A tryptophan set in a helix marks the site explored here, on a protein annotated as phosphoglycerate kinase from Comamonadaceae, possibly one domain of it. Every structure and outcome below is computed, and no binding has been measured.

Target sequence: MTLWLARHAKVMAEPGLCYGALELGSEPAATQVAASALAQELPLGIALRCSPRVRCRELAAALRSVRADLPEVVIDARLAEMDFGHWEGKRWSDIGKDAVDAWTADFWAHRFGGKQSVAEFMAGVSEAWKEHLQRQQDEVWITHAGVIRGCDLLRRGFRGPVQSHEWVGPEVPTGAWLRL

Starting 72-residue minibinder: MTKRERIRELIKYKREYKRLSKEYDEVLKELIILSFDTDFDGEEYERLYKKFKDLDKKLDKVLEMIKKLKDM

The predicted pose of the binder on its target:
Amino acid sequence: MTLWLARHAKVMAEPGLCYGALELGSEPAATQVAASALAQELPLGIALRCSPRVRCRELAAALRSVRADLPEVVIDARLAEMDFGHWEGKRWSDIGKDAVDAWTADFWAHRFGGKQSVAEFMAGVSEAWKEHLQRQQDEVWITHAGVIRGCDLLRRGFRGPVQSHEWVGPEVPTGAWLRL
Amino acid sequence: MTKRERIRELIKYKREYKRLSKEYDEVLKELIILSFDTDFDGEEYERLYKKFKDLDKKLDKVLEMIKKLKDM
Repeated sequence: MTLWLARHAKVMAEPGLCYGALELGSEPAATQVAASALAQELPLGIALRCSPRVRCRELAAALRSVRADLPEVVIDARLAEMDFGHWEGKRWSDIGKDAVDAWTADFWAHRFGGKQSVAEFMAGVSEAWKEHLQRQQDEVWITHAGVIRGCDLLRRGFRGPVQSHEWVGPEVPTGAWLRL
Repeated sequence: MTKRERIRELIKYKREYKRLSKEYDEVLKELIILSFDTDFDGEEYERLYKKFKDLDKKLDKVLEMIKKLKDM
């Protein structure tokens, strides 16, 4: 059985904006391109789960508009991107080196932006991943870069704590997907 | 190799380790940012990830050389 981890399309935001929990709409043309490409990959009637973020729900809606066989989307809050707290909506260049240094020095436990640690983020992702394995069916999850990275680590057998250098890996661009 | 030569080489490799480690840490921090939702050029991520992998290999080689020189 296979899991498609699809990342929302490009958002309508300035480059270098820090966003996780911040609601940002996606570019409509990019969303349609992503939906059309993903539609060609998915099995008939595949179960569809989605992050509650508007940028993910837009891709889910576009996908269902071109694939009438797909069931109603199940919204799952554990598929939401990490919440960057008081850094949300700031430019990464304005957040500064000290904050990022503090994060990477204690990557698993540090609450970057004061709200959520990677450990707390991964607790939710891990529970969603475990439930996916128990369902024993093909699924598509419309989600975010952080969740996709977390799922790839879980598939590879990582069980926290994860160091910052262990977190990095191949890119999954907006509008693309990882197949596990 | 003389004791003086071994010490000189050890100093050289320890300096290289510090230089490479600083560069590795800076690239790593950029990749951490890009590992979550943000809008950057996808070609930039691939270039940085390749550079990260190359630095990791160079650091391994330098650490191997330091170990060999200490064990002599």

The binder's first helix lies against target Trp92, Trp103 and Val168, a loop carrying binder Asp37 reaches target Arg7, and the second helix runs along target His165 to Glu171. Edited residues always belong to the binder, and their contact partners to the target. Each candidate is built on and compared with the incumbent, the best design so far.

What do Gly42His and Asp56Ala do in the second helix?

Prediction: The candidate outperforms the start in silico and becomes the incumbent, so both edits carry forward. Gly42 only grazes target Glu171, whereas histidine hydrogen-bonds to it and packs against both it and Pro173. Position 56 has no steady contact either way. His42 is the likelier contributor, though neither edit is tested alone.

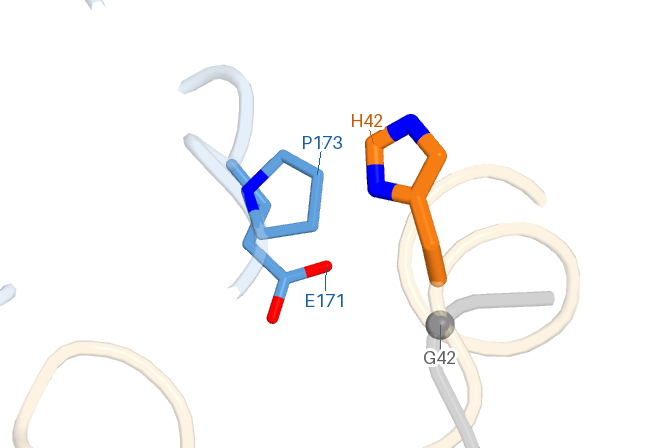
Gly42His beside target Glu171 and Pro173, with the old side chain gray, the new one orange and target residues blue. Dashes in these pictures mark polar contacts in a single prediction; the discussion ignores those that don't recur across predictions.

How does Phe52Asn fare with Asp54Lys, also in the second helix?

Prediction: Predicted affinity is lower. Phe52 rests on target His165 and Val168, while the small, polar asparagine merely brushes Val168. Binder Leu28 and Ile32 lose that valine too. Position 54 makes no lasting contact, so lost hydrophobic cover is the plausible cause.

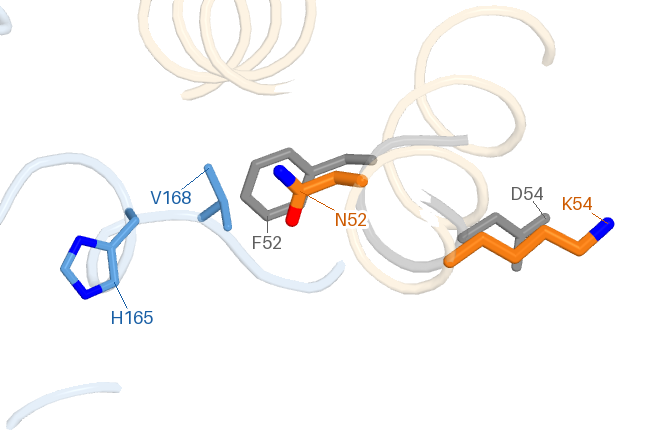
Phe52Asn and Asp54Lys, with target His165 and Val168.

What follows from Tyr49Gln, one turn earlier?

Prediction: The edit is predicted to be harmful. The tyrosine lies across target Val168, Gly169 and Pro170, and glutamine trades that packing for a hydrogen bond to the Gly169 backbone. This loop apparently suits a broad ring better than a flexible amide.

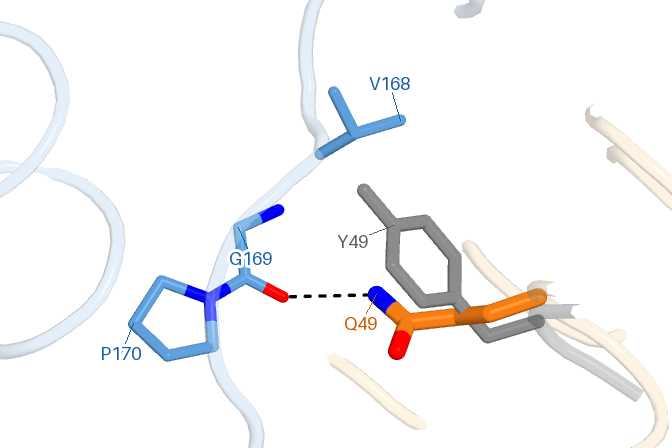
Tyr49Gln, with target Val168, Gly169 and Pro170.

What happens when Tyr24His in the first helix joins Thr38Ile in the loop?

Prediction: The pair underperforms in silico. Position 24 loses its faint contact with target His165. Ile38 keeps the backbone hydrogen bond to target Arg7 and adds packing on Gly16 and Trp92, so the contacts do not readily explain the decline.

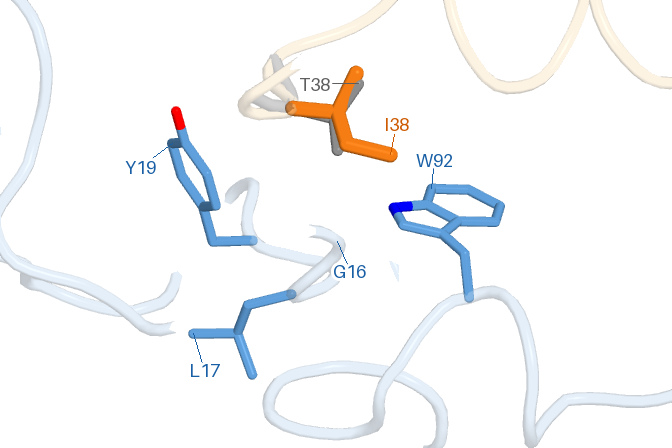
Thr38Ile, with target Gly16, Leu17, Tyr19 and Trp92.

How does the first helix respond to Ile33Val and Ser35Arg?

Prediction: Together they are predicted to be harmless, without displacing the incumbent. Valine preserves the packing on target Trp92 and Val100. Where serine hardly touches the target, arginine packs on Ala145 and forms a salt bridge with Glu171, but also approaches the positive Arg149. Attraction and repulsion may cancel.

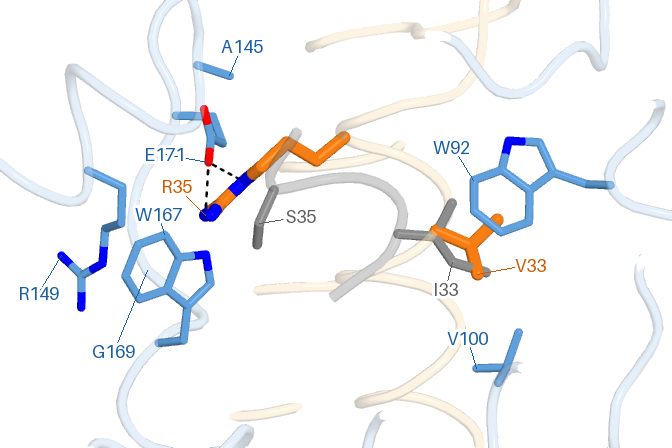
Ser35Arg and Ile33Val, with target Trp92, Val100, Arg149 and Glu171.

What is the effect of Lys29His in the first helix with Asp37Thr in the loop?

Prediction: The predicted effect is strongly negative. His29 replaces a salt bridge to target Asp101 with hydrogen bonds to Asp101 and Thr104. Thr37 gives up aspartate's salt bridges to target Arg7 and Arg55 and its hydrogen bonds to His8 and His144, bonding instead to Trp92 and, through its backbone, Arg7. This candidate alone cannot apportion the loss.

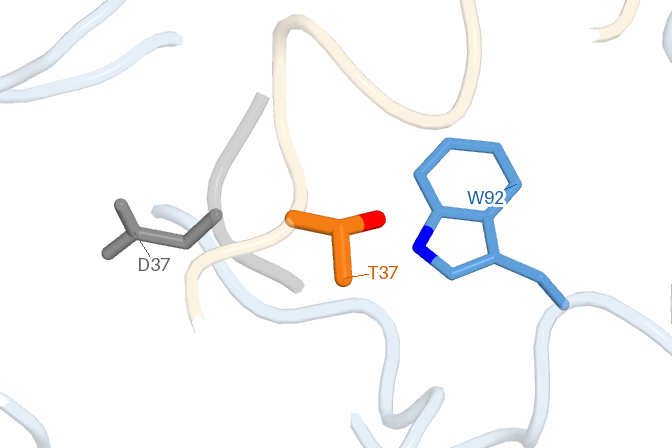
Asp37Thr near target Trp92, with the old binder laid onto the new pose.

What does Leu31Lys do in the first helix?

Prediction: It is predicted to destabilize the complex greatly. Lysine still packs on target Val168, as leucine does, and adds a hydrogen bond to the Trp167 backbone. However, binder Leu28 and Ile32 lose Val168, suggesting that a polar tip disrupts this hydrophobic cluster.

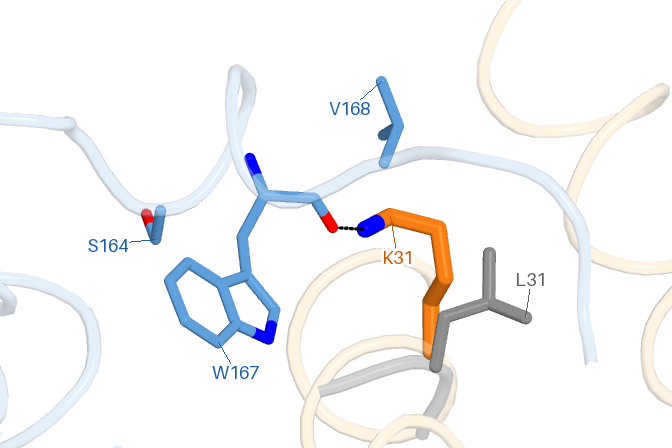
Leu31Lys, with target Ser164, Trp167 and Val168.

How does Tyr24His fare alongside Ser35His?

Prediction: The candidate underperforms in silico. His24 again has no steady partner. His35 goes beyond serine's light touch, packing on target Trp167, Val168 and Gly169 and bonding to the backbone at Gly146 and Gly169. Meanwhile binder Leu28 loses target Val168 and binder Ile32 loses target Trp103, which may outweigh those gains.

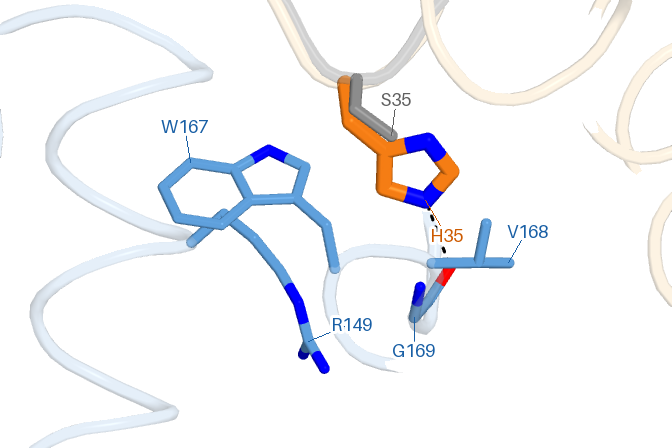
Ser35His, with target Arg149, Trp167, Val168 and Gly169.

What comes of Phe36Leu, at the end of the first helix?

Prediction: Predicted affinity is about unchanged, and the incumbent stays. Phenylalanine sits among target Glu81, Met82, Phe84, Trp103, Gly146 and Trp167. The pose shifts, and leucine packs on Phe84, Trp92 and Trp103. This aromatic pocket seems to accept a hydrophobic side chain without a ring.

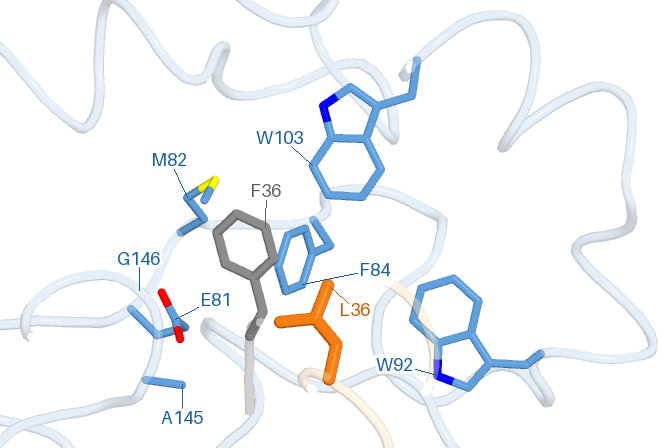
Phe36Leu, with target Glu81, Met82, Phe84, Trp92 and Trp103.

What results from Leu31Phe together with the loop edit Phe40Ser?

Prediction: The predicted effect is negative. Phe31 retains target Val168, but binder Leu28 and Ile32 lose it, perhaps crowded by the ring. Ser40 drops a marginal contact with target Glu171. Either edit could be responsible.

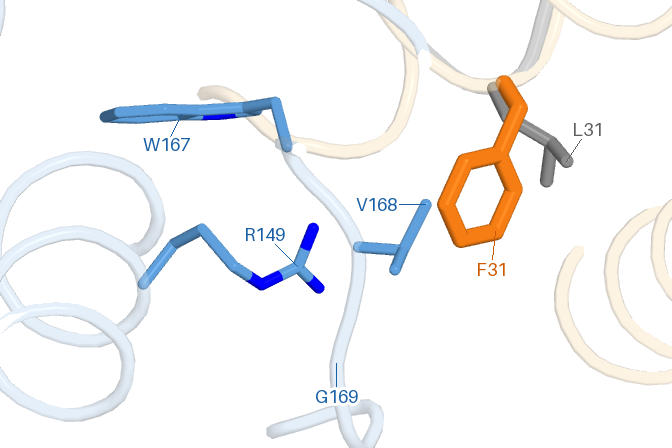
Leu31Phe, with target Arg149, Trp167, Val168 and Gly169.

And Leu31Asn by itself?

Prediction: Predicted affinity is much lower. Asparagine hydrogen-bonds to the target Trp167 backbone but leaves Val168, as do binder Leu28 and Ile32. As with lysine, a polar bond appears to be a poor substitute for leucine's fit.

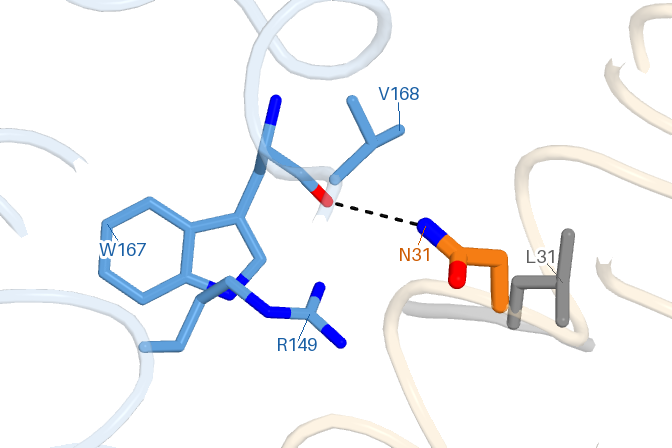
Leu31Asn, with target Arg149, Trp167 and Val168.

What does Asp37Glu do in the loop?

Prediction: It is predicted to destabilize the complex. Despite having the same charge, glutamate reproduces neither of aspartate's salt bridges. It packs on target Gly16 and Trp92 and holds Arg7 only through its backbone. The extra length probably fits the polar recess poorly.

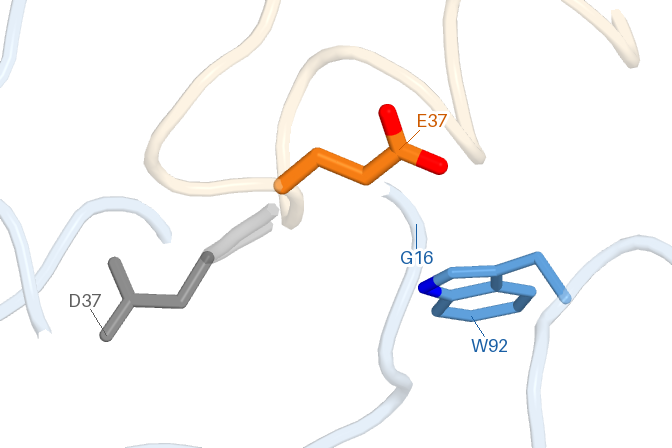
Asp37Glu, with target Gly16 and Trp92 and the old binder laid onto the new pose.

How do Phe36Lys and Phe52Tyr perform together?

Prediction: They underperform by a wide margin in silico. Lys36 forms a salt bridge with target Glu81 and packs on Phe84 and Trp92, but loses Trp103 and Trp167. Tyr52 keeps target Val168 and swaps packing on His165 for a hydrogen bond to its backbone. A charge in the aromatic pocket is a plausible cost, though it is not isolated.

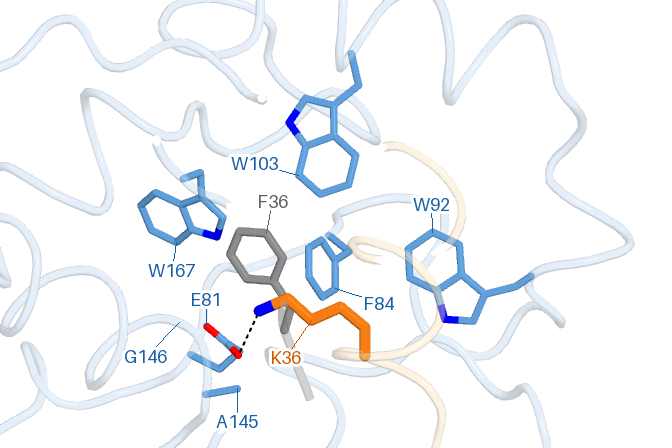
Phe36Lys, with target Glu81, Phe84, Trp92, Trp103 and Trp167.

What is the outcome of Ser35Ile?

Prediction: The edit is predicted to be very harmful. Isoleucine packs on target Val168, which serine only skims, and bonds through its backbone to Arg7, while binder Asp37 loses its salt bridge to that arginine. Since arginine is tolerated here alongside Ile33Val, branching or lost polarity is a likelier problem than size.

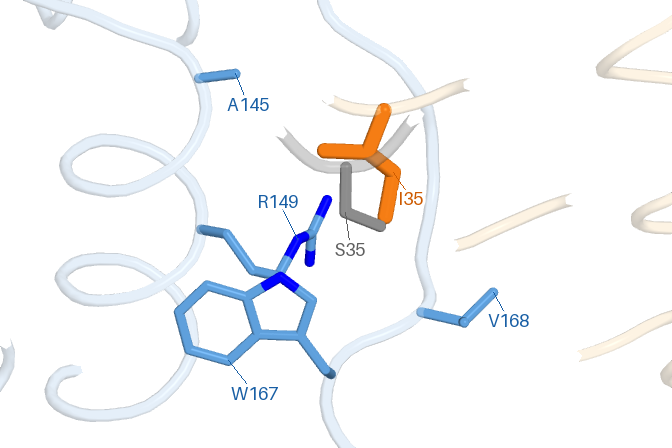
Ser35Ile, with target Ala145, Arg149, Trp167 and Val168.

What happens when Ile33Val accompanies Asp37Lys?

Prediction: Predicted affinity is lower. Val33 again keeps target Trp92 and Val100. Lys37 abandons aspartate's polar network, packing on Trp92 and bonding to Arg7 by its backbone. A long cation may be ill suited to a region holding target Arg7 and Arg55.

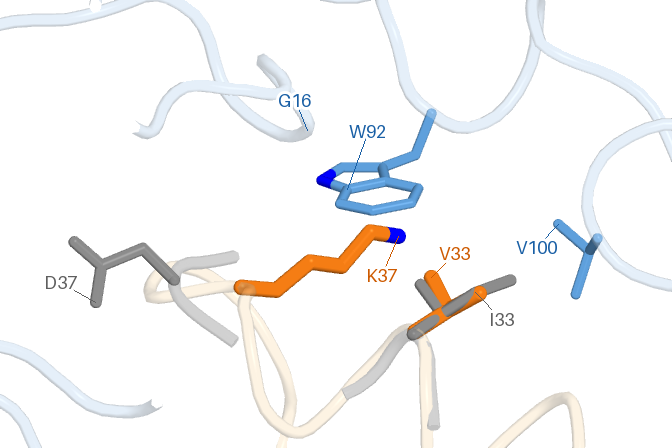
Asp37Lys and Ile33Val, with target Gly16, Trp92 and Val100 and the old binder laid onto the new pose.

How does Asp37Thr fare alone?

Prediction: It outperforms the incumbent in silico and is carried forward. Threonine sheds aspartate's salt bridges, along with its closeness to the like-charged target Glu81, and only grazes Gly16, Leu17, Tyr19 and Trp92. Binder Ser35 gains hydrogen bonds to target Arg7 and Glu171, and binder Tyr24 packs on target His165. A small neutral residue may let the binder settle without burying a charge. The earlier loss with Lys29His now points to that edit, at least in combination.

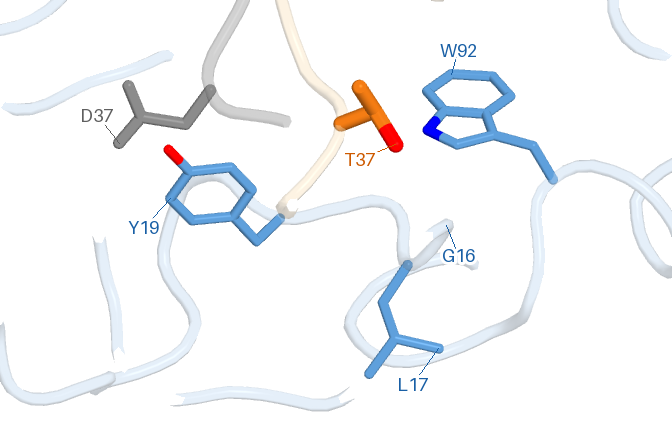
Asp37Thr, with target Gly16, Leu17, Tyr19 and Trp92 and the old binder laid onto the new pose.

What do Ile33Phe and Thr37Leu do to this incumbent?

Prediction: The predicted effect is sharply negative. Phe33 keeps target Trp92 but loses Val100, and Leu37 presses on Gly16 and Trp92, which threonine hardly touches. Binder Ser35 and His42 lose their hydrogen bonds to target Glu171. Two larger side chains may crowd the tryptophan.

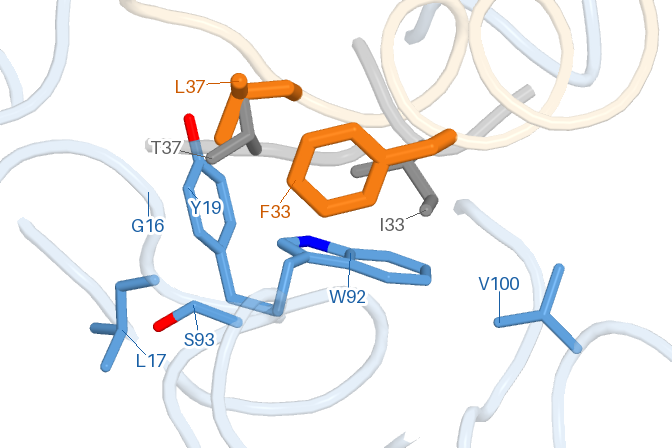
Thr37Leu and Ile33Phe, with target Gly16, Tyr19, Trp92 and Val100.

What follows from Glu26Lys in the first helix with Phe52Met?

Prediction: The pair is predicted to destabilize the complex severely. Glu26 lightly touches target Lys97, whereas Lys26 has no steady contact. Methionine retains target Val168 but loses His165. Both the charge reversal and the missing ring could contribute.

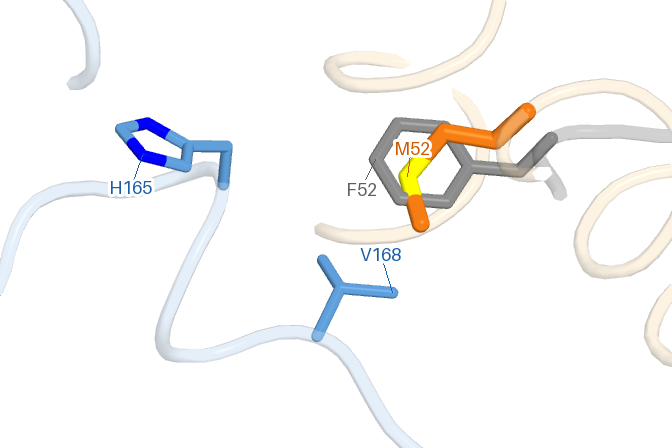
Phe52Met, with target His165 and Val168.

The best design overall carries Gly42His, Asp56Ala and Asp37Thr. It far outperforms the start in silico, with a confidently modelled interface.

Final sequence: MTKRERIRELIKYKREYKRLSKEYDEVLKELIILSFTTDFDHEEYERLYKKFKDLAKKLDKVLEMIKKLKDM

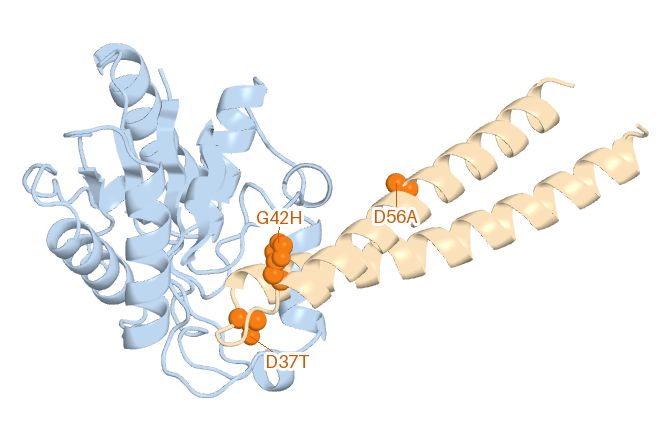
The whole final complex, with the target pale blue, the binder pale orange and side chains that differ from the start as orange spheres.

The predictions favor hydrophobic cover for this target: binder Leu28, Ile32 and Phe52 around target Val168, leucine beside them at 31, and Tyr49 over target Gly169 and Pro170. They favor phenylalanine or leucine at 36 in the aromatic pocket, and isoleucine or valine at 33 against target Trp92 and Val100.

Around these, they favor binder Lys29 paired with target Asp101, serine at 35 and histidine at 42 near target Glu171, and a small, neutral threonine at 37. They disfavor polar residues at 31, isoleucine at 35, long side chains at 37 and, less certainly, a charge at 36 or any replacement of Phe52. Above all, they discourage trading well-fitted packing for an extra hydrogen bond.